Researcher: The site on this target, a DUF4188 domain-containing protein from Variovorax, features a strand phenylalanine beside a largely hydrophobic helical surface.

The target sequence is: MINRERLTAKLEGDFVVFLIGMRINQPLKLHKWLPVAAAMPRMLKELQQQPERGLLHAELWFSRTILVLQYWRSMEQLLAYAKDKEAEHLPAWRAFNKAIGTDGSVGIWHETYAVSPGTYENIYVNMPPFGLGGAGALRSVAEANRSAAARLRATKSARADLRLP

The starting nanobody is: QWQLVESGGGLVQAGGSLRLSCTASGFTISGAILGWYRQTAGNEREWVAFIFPDGLTDYADSVEGRFTISRDNAKNTVYLQMNSLKPEDTAVYYCAAIRLDAEDHRLLPYWGQGTPVTVSS

Predicted starting complex, target first:
Amino acid sequence: MINRERLTAKLEGDFVVFLIGMRINQPLKLHKWLPVAAAMPRMLKELQQQPERGLLHAELWFSRTILVLQYWRSMEQLLAYAKDKEAEHLPAWRAFNKAIGTDGSVGIWHETYAVSPGTYENIYVNMPPFGLGGAGALRSVAEANRSAAARLRATKSARADLRLP
Amino acid sequence: QWQLVESGGGLVQAGGSLRLSCTASGFTISGAILGWYRQTAGNEREWVAFIFPDGLTDYADSVEGRFTISRDNAKNTVYLQMNSLKPEDTAVYYCAAIRLDAEDHRLLPYWGQGTPVTVSS
């Protein structure tokens, strides 16, 4: 269900954006890439069932590159999950390490960004709750916040920056 | 019961064209990775083409420029248009679908029974 307004999301405090993906480099080698690809939705299912681990929201794309965009409460929680030998990520990571060590049939990548108040901005138009809008609070974009610079300022804590004309 | 059914194979002279079809029943192809593979007698199966849910296509080097994969989600069908056929294209052609099961989050590969293509000199 799309919202026809211009919306922006705010998530209080620091948070982490984590992108992880895999690419099917050699389609013939199903035995190499299928296990890695299948592990992505299994990790998300585990994290959705265990919200105390710190995943706030995720988006999954299933194509040549399988991509998971994740919003985490903290870097500490993300790193704790990545090191957990009992978690579902471990079978996927082992399958990837086996595949990368042999023939390049699977590509994998990730990017991690620590985000603070005042360092991000976002806008959603004709979108369902999406991305940061699934993790934080959605609100209408005020006319004064049409620019990216204004939206960046709007993600700061309200306490310190009441210097409006 | 899920199945993939190929059609459109047959005998064709070199330089000719064929269009293979593969229709799914028991599941929808939207959101699936769809592909074609082929196998000659005594050889390993060879990947031919993929079409991804976002419409991106990819081809084996041996067929690029001559073959075109396409999908029609409304007809639940994937196609392979094969032009400028060569004798080395002679093989049994298999349709494949790889989809994410929404309920249990598993990737499930489906294979067709195959359709033979013979390209004569």
């Amino acid at each position: 269900m799309i919202n026809r307004e211009r919306l922006t999301a705010k998530l209080e405090g620091d948070f982490v954006v984590f992108l992880i993906g895999m690419r099917i480099n050699q389609p013939l080698k199903l035995h190499k890439w299928l296990p890695v690809a299948a592990a992505m939705p299994r990790m998300l299912k585990e994290l959705q069932q265990q919200p105390e681990r710190g995943l706030l929201h995720a988006e999954l794309w299933f194509s040549r590159t399988i991509l998971v965009l994740q919003y985490w409460r903290s870097m500490e929680q993300l790193l704790a999950y990545a090191k957990d030998k009992e978690a579902e990520h471990l079978p996927a990571w082992r399958a990837f390490n086996k595949a990368i060590g042999t023939d390049g049939s699977v590509g994998i990548w990730h990017e991690t960004y620590a985000v603070s108040p005042g360092t991000y901005e976002n806008i959603y138009v004709n979108m369902p709750p999406f991305g940061l809008g699934g993790a934080g609070a959605l609100r209408s974009v005020a006319e004064a916040n049409r620019s990216a610079a204004a939206r960046l300022r709007a993600t700061k804590s309200a306490r310190a920056d009441l210097r409006l004309p | 019961q899920w199945q993939l059914v190929e059609s459109g194979g047959g005998l064709v002279q070199a330089g000719g064209s064929l269009r293979l079809s593969c229709t799914a029943s028991g599941f929808t192809i939207s959101g699936a990775i769809l592909g074609w593979y082929r196998q000659t007698a005594g050889n390993e199966r060879e990947w031919v083409a993929f079409i991804f849910p976002d419409g991106l296509t990819d081809y084996a080097d041996s067929v690029e420029g001559r073959f075109t994969i396409s999908r029609d989600n409304a007809k639940n069908t994937v196609y392979l248009q094969m032009n400028s056929l060569k004798p080395e294209d002679t093989a049994v052609y298999y349709c494949a679908a790889i989809r994410l099961d929404a309920e249990d989050h598993r990737l499930l590969p489906y294979w067709g029974q195959g359709t033979p293509v013979t390209v004569s000199s």

How do they meet?

Modeller: All structures and binding changes here are computed predictions, not measurements. The binder's CDR1 and CDR3 both touch that phenylalanine, Phe62. CDR3 also covers target helical residues from Leu30 to Lys45, while CDR2 and the framework meet the target loops around Pro27 and Arg64.

Researcher: Say we put Phe52→Arg and His105→Tyr into the binder. Gain, loss, or no real change in binding?

Modeller: A predicted loss. Originally, CDR2's Phe52 rests against target Ser63 and Arg64, and CDR3's His105 against Pro41 and Lys45. The mutant cannot be placed reliably, and neither substitution can be blamed alone.

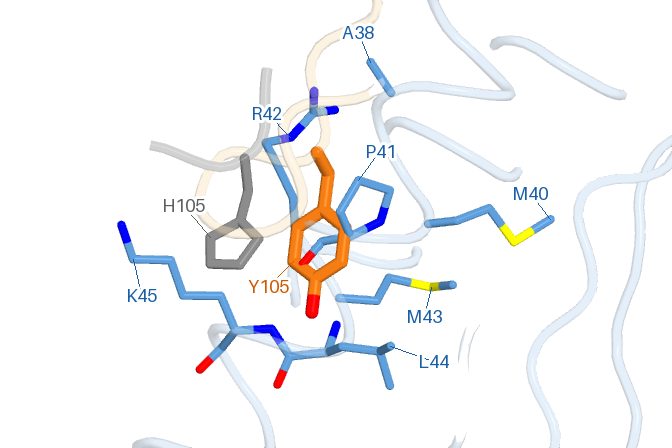
His105→Tyr is overlaid on the earlier pose near target Pro41, Leu44 and Lys45, with the old side chain gray, the new orange and the target blue. These views use one predicted model apiece and draw its polar contacts as dashes; the text follows the consensus of the predictions, so the two can differ.

Researcher: Is the mutant with Asp58→Tyr and His105→Glu predicted to be the better binder?

Modeller: No, predicted worse. Tyrosine cannot keep the salt bridge from CDR2's Asp58 to target Arg64, and glutamate replaces the ring beside Pro41. Either could matter, but the new arrangement is uncertain.

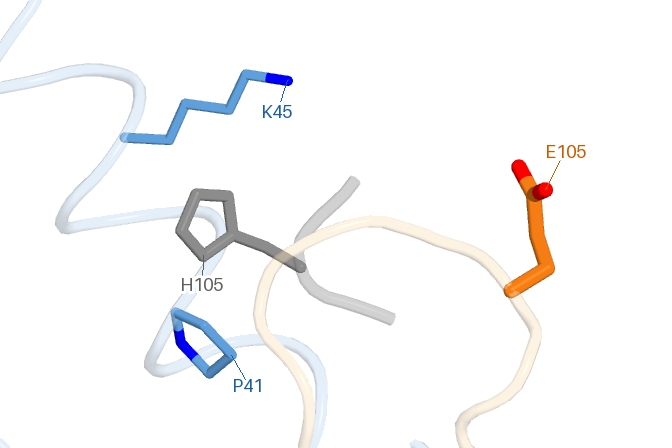
His105→Glu is overlaid on the earlier pose beside target Pro41 and Lys45.

Researcher: Briefly: Ile33→Thr and binding?

Modeller: Impairs it, by prediction. Ile33 in CDR1 leans on target Phe62. No dependable pose emerges, but a smaller, polar threonine probably suits that ring less well.

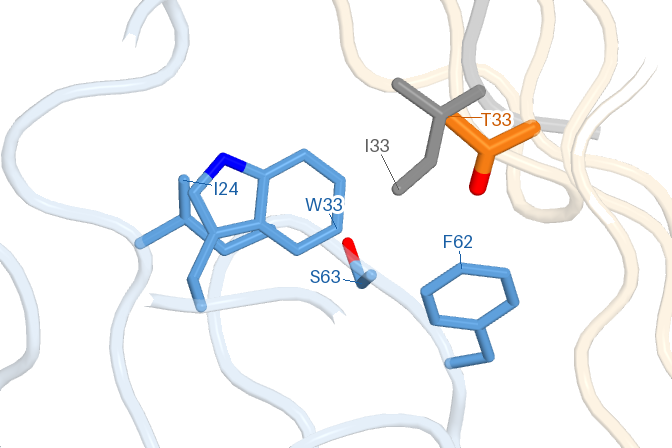
Ile33→Thr is shown with target Ile24, Trp33, Phe62 and Ser63.

Researcher: Say we introduce Pro53→Met and Arg106→Glu. Gain, loss, or no real change?

Modeller: A large predicted gain. CDR2's Pro53 only grazes target Phe62, whereas the longer, flexible methionine lies against Phe62 and Ser63. CDR3's Arg106 has no lasting partner, whereas glutamate forms a salt bridge with target Arg42. Elsewhere, binder Tyr37 lets go of target Pro27 and Leu28, binder Trp47 trades Pro27 for Leu30, and binder Phe50 and Phe52 pick up Leu28 and Ile24 respectively. The credit cannot be divided, and both substitutions enter the current lead.

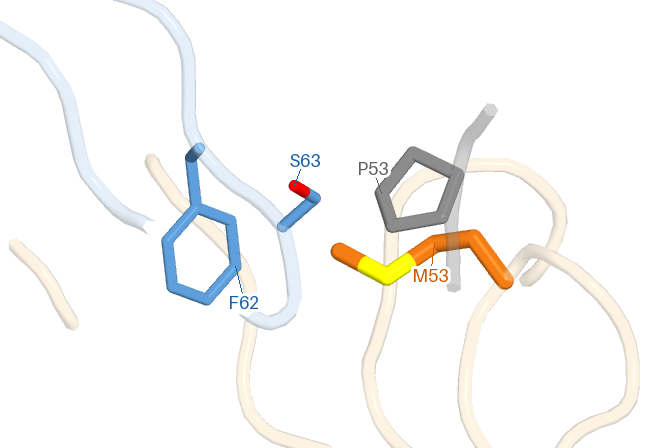
Pro53→Met is shown with target Phe62 and Ser63.

Researcher: Is the Leu107→Ile mutant predicted to bind better than that lead?

Modeller: Yes, predicted better, so it carries forward. This CDR3 residue keeps target Ala37 and Phe62 but exchanges Leu34 and Ala38 for Pro41, while binder Pro109 takes up Leu34. The two side chains are the same size, so branching nearer the backbone probably fits better between helix and strand.

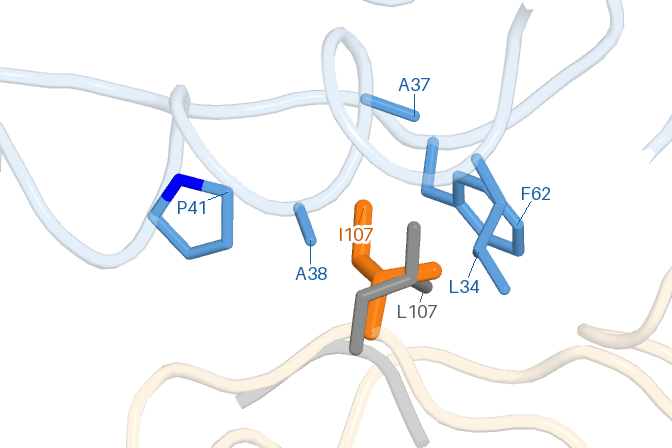
Leu107→Ile is shown among target Leu34, Ala37, Ala38, Pro41 and Phe62.

Researcher: Briefly: Phe52→Arg alone and binding?

Modeller: It is predicted to impair it severely. In the current lead, the ring contacts target Ile24, Pro27 and Arg64. The mutant's placement is unresolved, but arginine plausibly sacrifices that fit and brings positive charge next to Arg64.

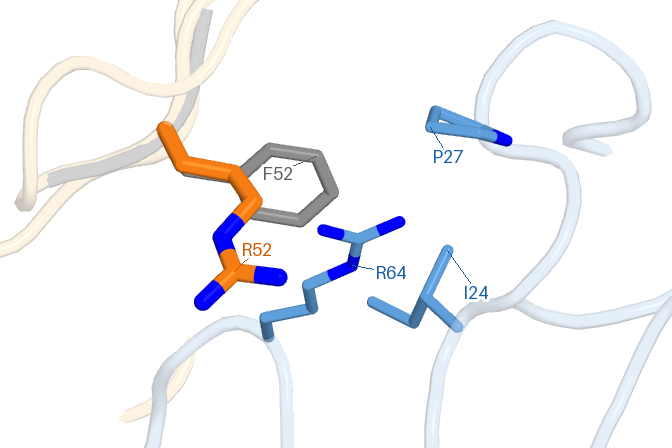
Phe52→Arg is overlaid on the earlier pose near target Ile24, Pro27 and Arg64.

Researcher: Suppose we make Glu106→Asp and Ile107→Phe. Gain, loss, or no real change?

Modeller: A large predicted loss, with no trustworthy pose. The shorter aspartate may not reach target Arg42, and phenylalanine may crowd isoleucine's space between Ala37, Pro41 and Phe62. Their effects cannot be separated.

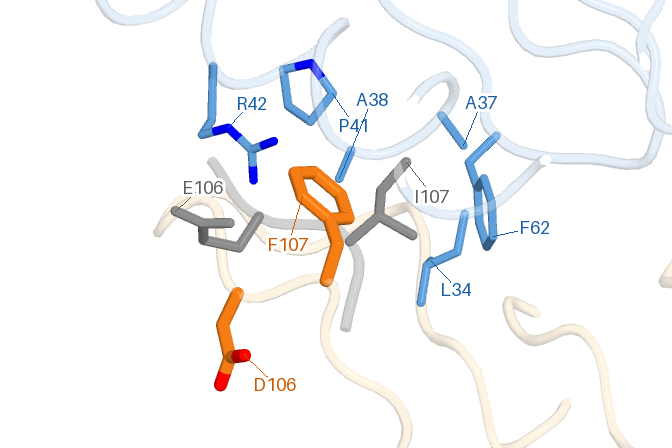
Ile107→Phe and Glu106→Asp are overlaid on the earlier pose near target Ala37, Pro41, Arg42 and Phe62.

Researcher: Is the mutant with Phe52→Ile and Ile107→Trp predicted to be the better binder?

Modeller: No, predicted far worse. It removes the ring facing target Ile24, Pro27 and Arg64, and adds bulk beside Ala37 and Phe62. Its geometry is uncertain, but hydrophobicity without a matching shape seems insufficient.

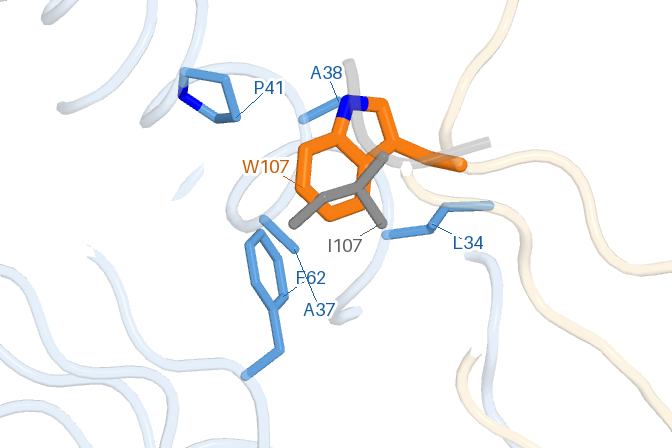
Ile107→Trp is shown among target Leu34, Ala37, Ala38, Pro41 and Phe62.

Researcher: Briefly: His105→Asp and binding?

Modeller: Impairs it greatly, as modelled. Histidine lies against target Pro41 and Lys45 and hydrogen-bonds to Gln48, while aspartate merely brushes Arg42. The binder shifts, regaining its early framework contacts with target Pro27 and Leu28 but losing others, including that of its Ile33 with Phe62. A short, charged group probably covers this helical patch poorly.

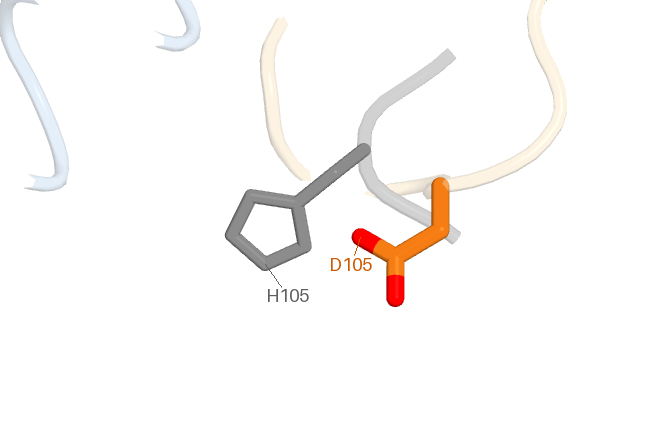
His105→Asp is shown with the old binder overlaid on the new pose and no target residue near enough to draw.

Researcher: Say we engineer in Met53→Asn and His105→Trp. Gain, loss, or no real change?

Modeller: A predicted loss. Asparagine hydrogen-bonds to target Ser63 but gives up methionine's packing there and on Phe62. Tryptophan keeps histidine's partners and also reaches Leu44 and Leu60. Uncovering Phe62 may outweigh that broader contact, though tryptophan could itself be costly.

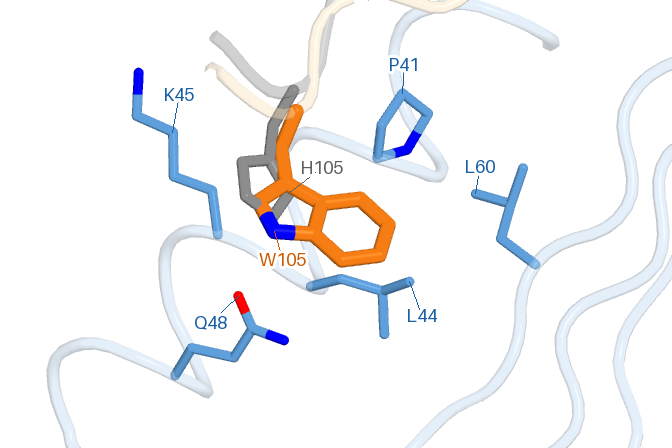
His105→Trp is shown with target Pro41, Leu44, Lys45, Gln48 and Leu60.

Researcher: Is the Ile98→Val mutant predicted to be the better binder?

Modeller: No, predicted comparable, so Ile98 stays. The shorter CDR3 side chain keeps target Trp33 and loses Leu30, suggesting that this particular contact with Leu30 is dispensable.

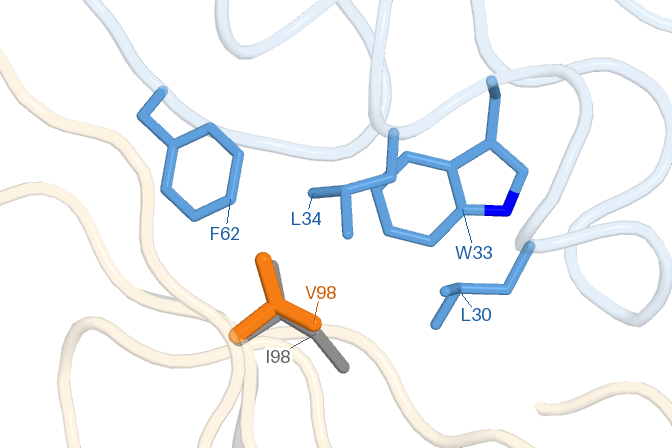
Ile98→Val is shown with target Leu30, Trp33, Leu34 and Phe62.

Researcher: Briefly: Tyr59→Phe with Arg99→Thr, and binding?

Modeller: The pair sharply impairs predicted binding. Position 59 in CDR2 loses a faint touch on target Leu28, position 99 in CDR3 skims Phe62 either way, and the backbone of binder Asp104 gains a hydrogen bond to Lys45. These contacts do not explain the drop.

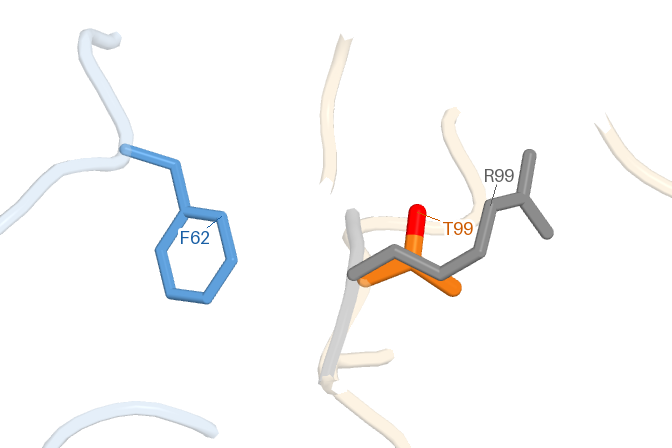
Arg99→Thr is shown beside target Phe62.

Researcher: Suppose we introduce Leu56→Glu and Leu100→Tyr. Gain, loss, or no real change?

Modeller: A predicted gain, and both join the current lead. In CDR2, glutamate preserves leucine's packing against target Arg64 and adds a salt bridge to it. In CDR3, tyrosine meets the same Pro41, Leu60 and Phe62 as leucine, perhaps covering them more fully. Either or both could be responsible.

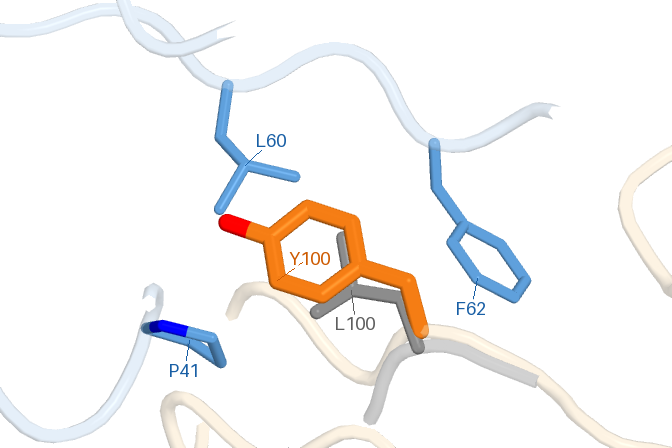
Leu100→Tyr is shown with target Pro41, Leu60 and Phe62.

Researcher: Is the mutant with Tyr59→Phe and His105→Leu predicted to bind better?

Modeller: No, predicted comparable, and neither is kept. Position 59 still only grazes target Leu28. Leucine retains Pro41 and Lys45, trading the Gln48 hydrogen bond for contact with Leu44. Target Lys45 also gains bonds to binder Glu106 and the Asp104 backbone. This hints that Arg99→Thr drives the earlier drop, although no mutant isolates it.

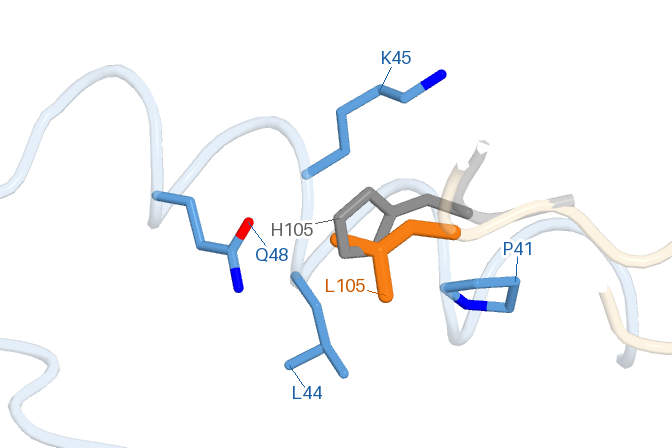
His105→Leu is shown with target Pro41, Leu44, Lys45 and Gln48.

Researcher: Briefly: Phe52→Trp with Asp58→Asn, and binding?

Modeller: Expect it to be heavily impaired. Tryptophan keeps phenylalanine's partners and adds target Ser63, while position 58 touches Pro27 either way. Binder Glu106 gains a salt bridge to Lys45, but binder Glu56 stops packing against Arg64. The larger ring or the lost negative charge might unsettle that region, though the contacts hardly account for so large a loss.

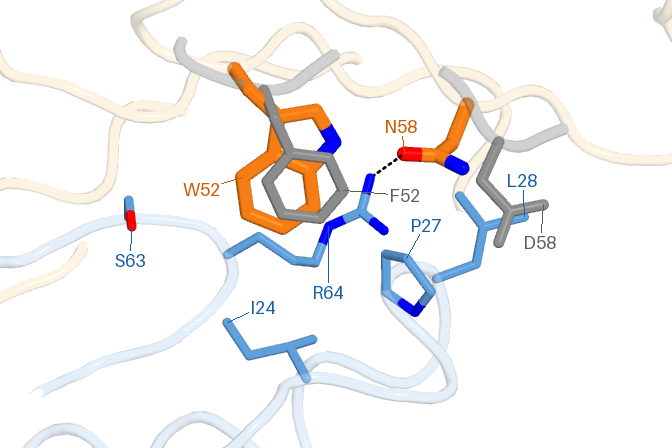
Phe52→Trp and Asp58→Asn are shown with target Ile24, Pro27, Leu28, Ser63 and Arg64.

Researcher: Which design comes out best overall?

Modeller: The one carrying Pro53→Met, Leu56→Glu, Leu100→Tyr, Arg106→Glu and Leu107→Ile. It is predicted to bind far better than the start, with a confidently modelled interface.

Its sequence is: QWQLVESGGGLVQAGGSLRLSCTASGFTISGAILGWYRQTAGNEREWVAFIFMDGETDYADSVEGRFTISRDNAKNTVYLQMNSLKPEDTAVYYCAAIRYDAEDHEILPYWGQGTPVTVSS

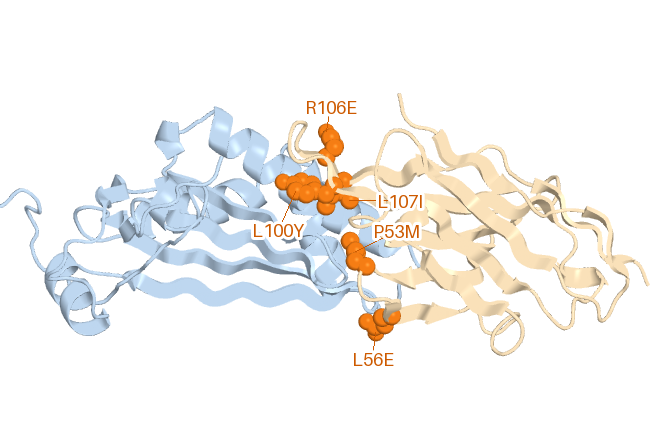
The whole final complex shows the target in pale blue and the binder in pale orange, with side chains that differ from the start as orange spheres.

Researcher: So what does this target want from a binder?

Modeller: The predictions favor well-fitted hydrophobic cover around target Phe62, supplied by binder Ile33, Met53, Ile98, Tyr100 and Ile107. Isoleucine beats leucine at 107, and valine is tolerated at 98. Binder aromatics Trp47, Phe50 and Phe52 cover the target stretch from Ile24 to Leu30, while position 105 appears to need a medium-sized side chain, such as histidine or leucine, against Pro41 and Lys45.

Around that core, the favored design answers a positively charged target rim with glutamates at 56 and 106. Each arrives with another substitution, however, and only Glu56's salt bridge to Arg64 features in the final interface.

The predictions argue against threonine at 33, arginine at 52 and aspartate at 105. Aromatics at 107, other replacements for Phe52 and removal of Arg99 also look risky, though that evidence comes only from paired substitutions.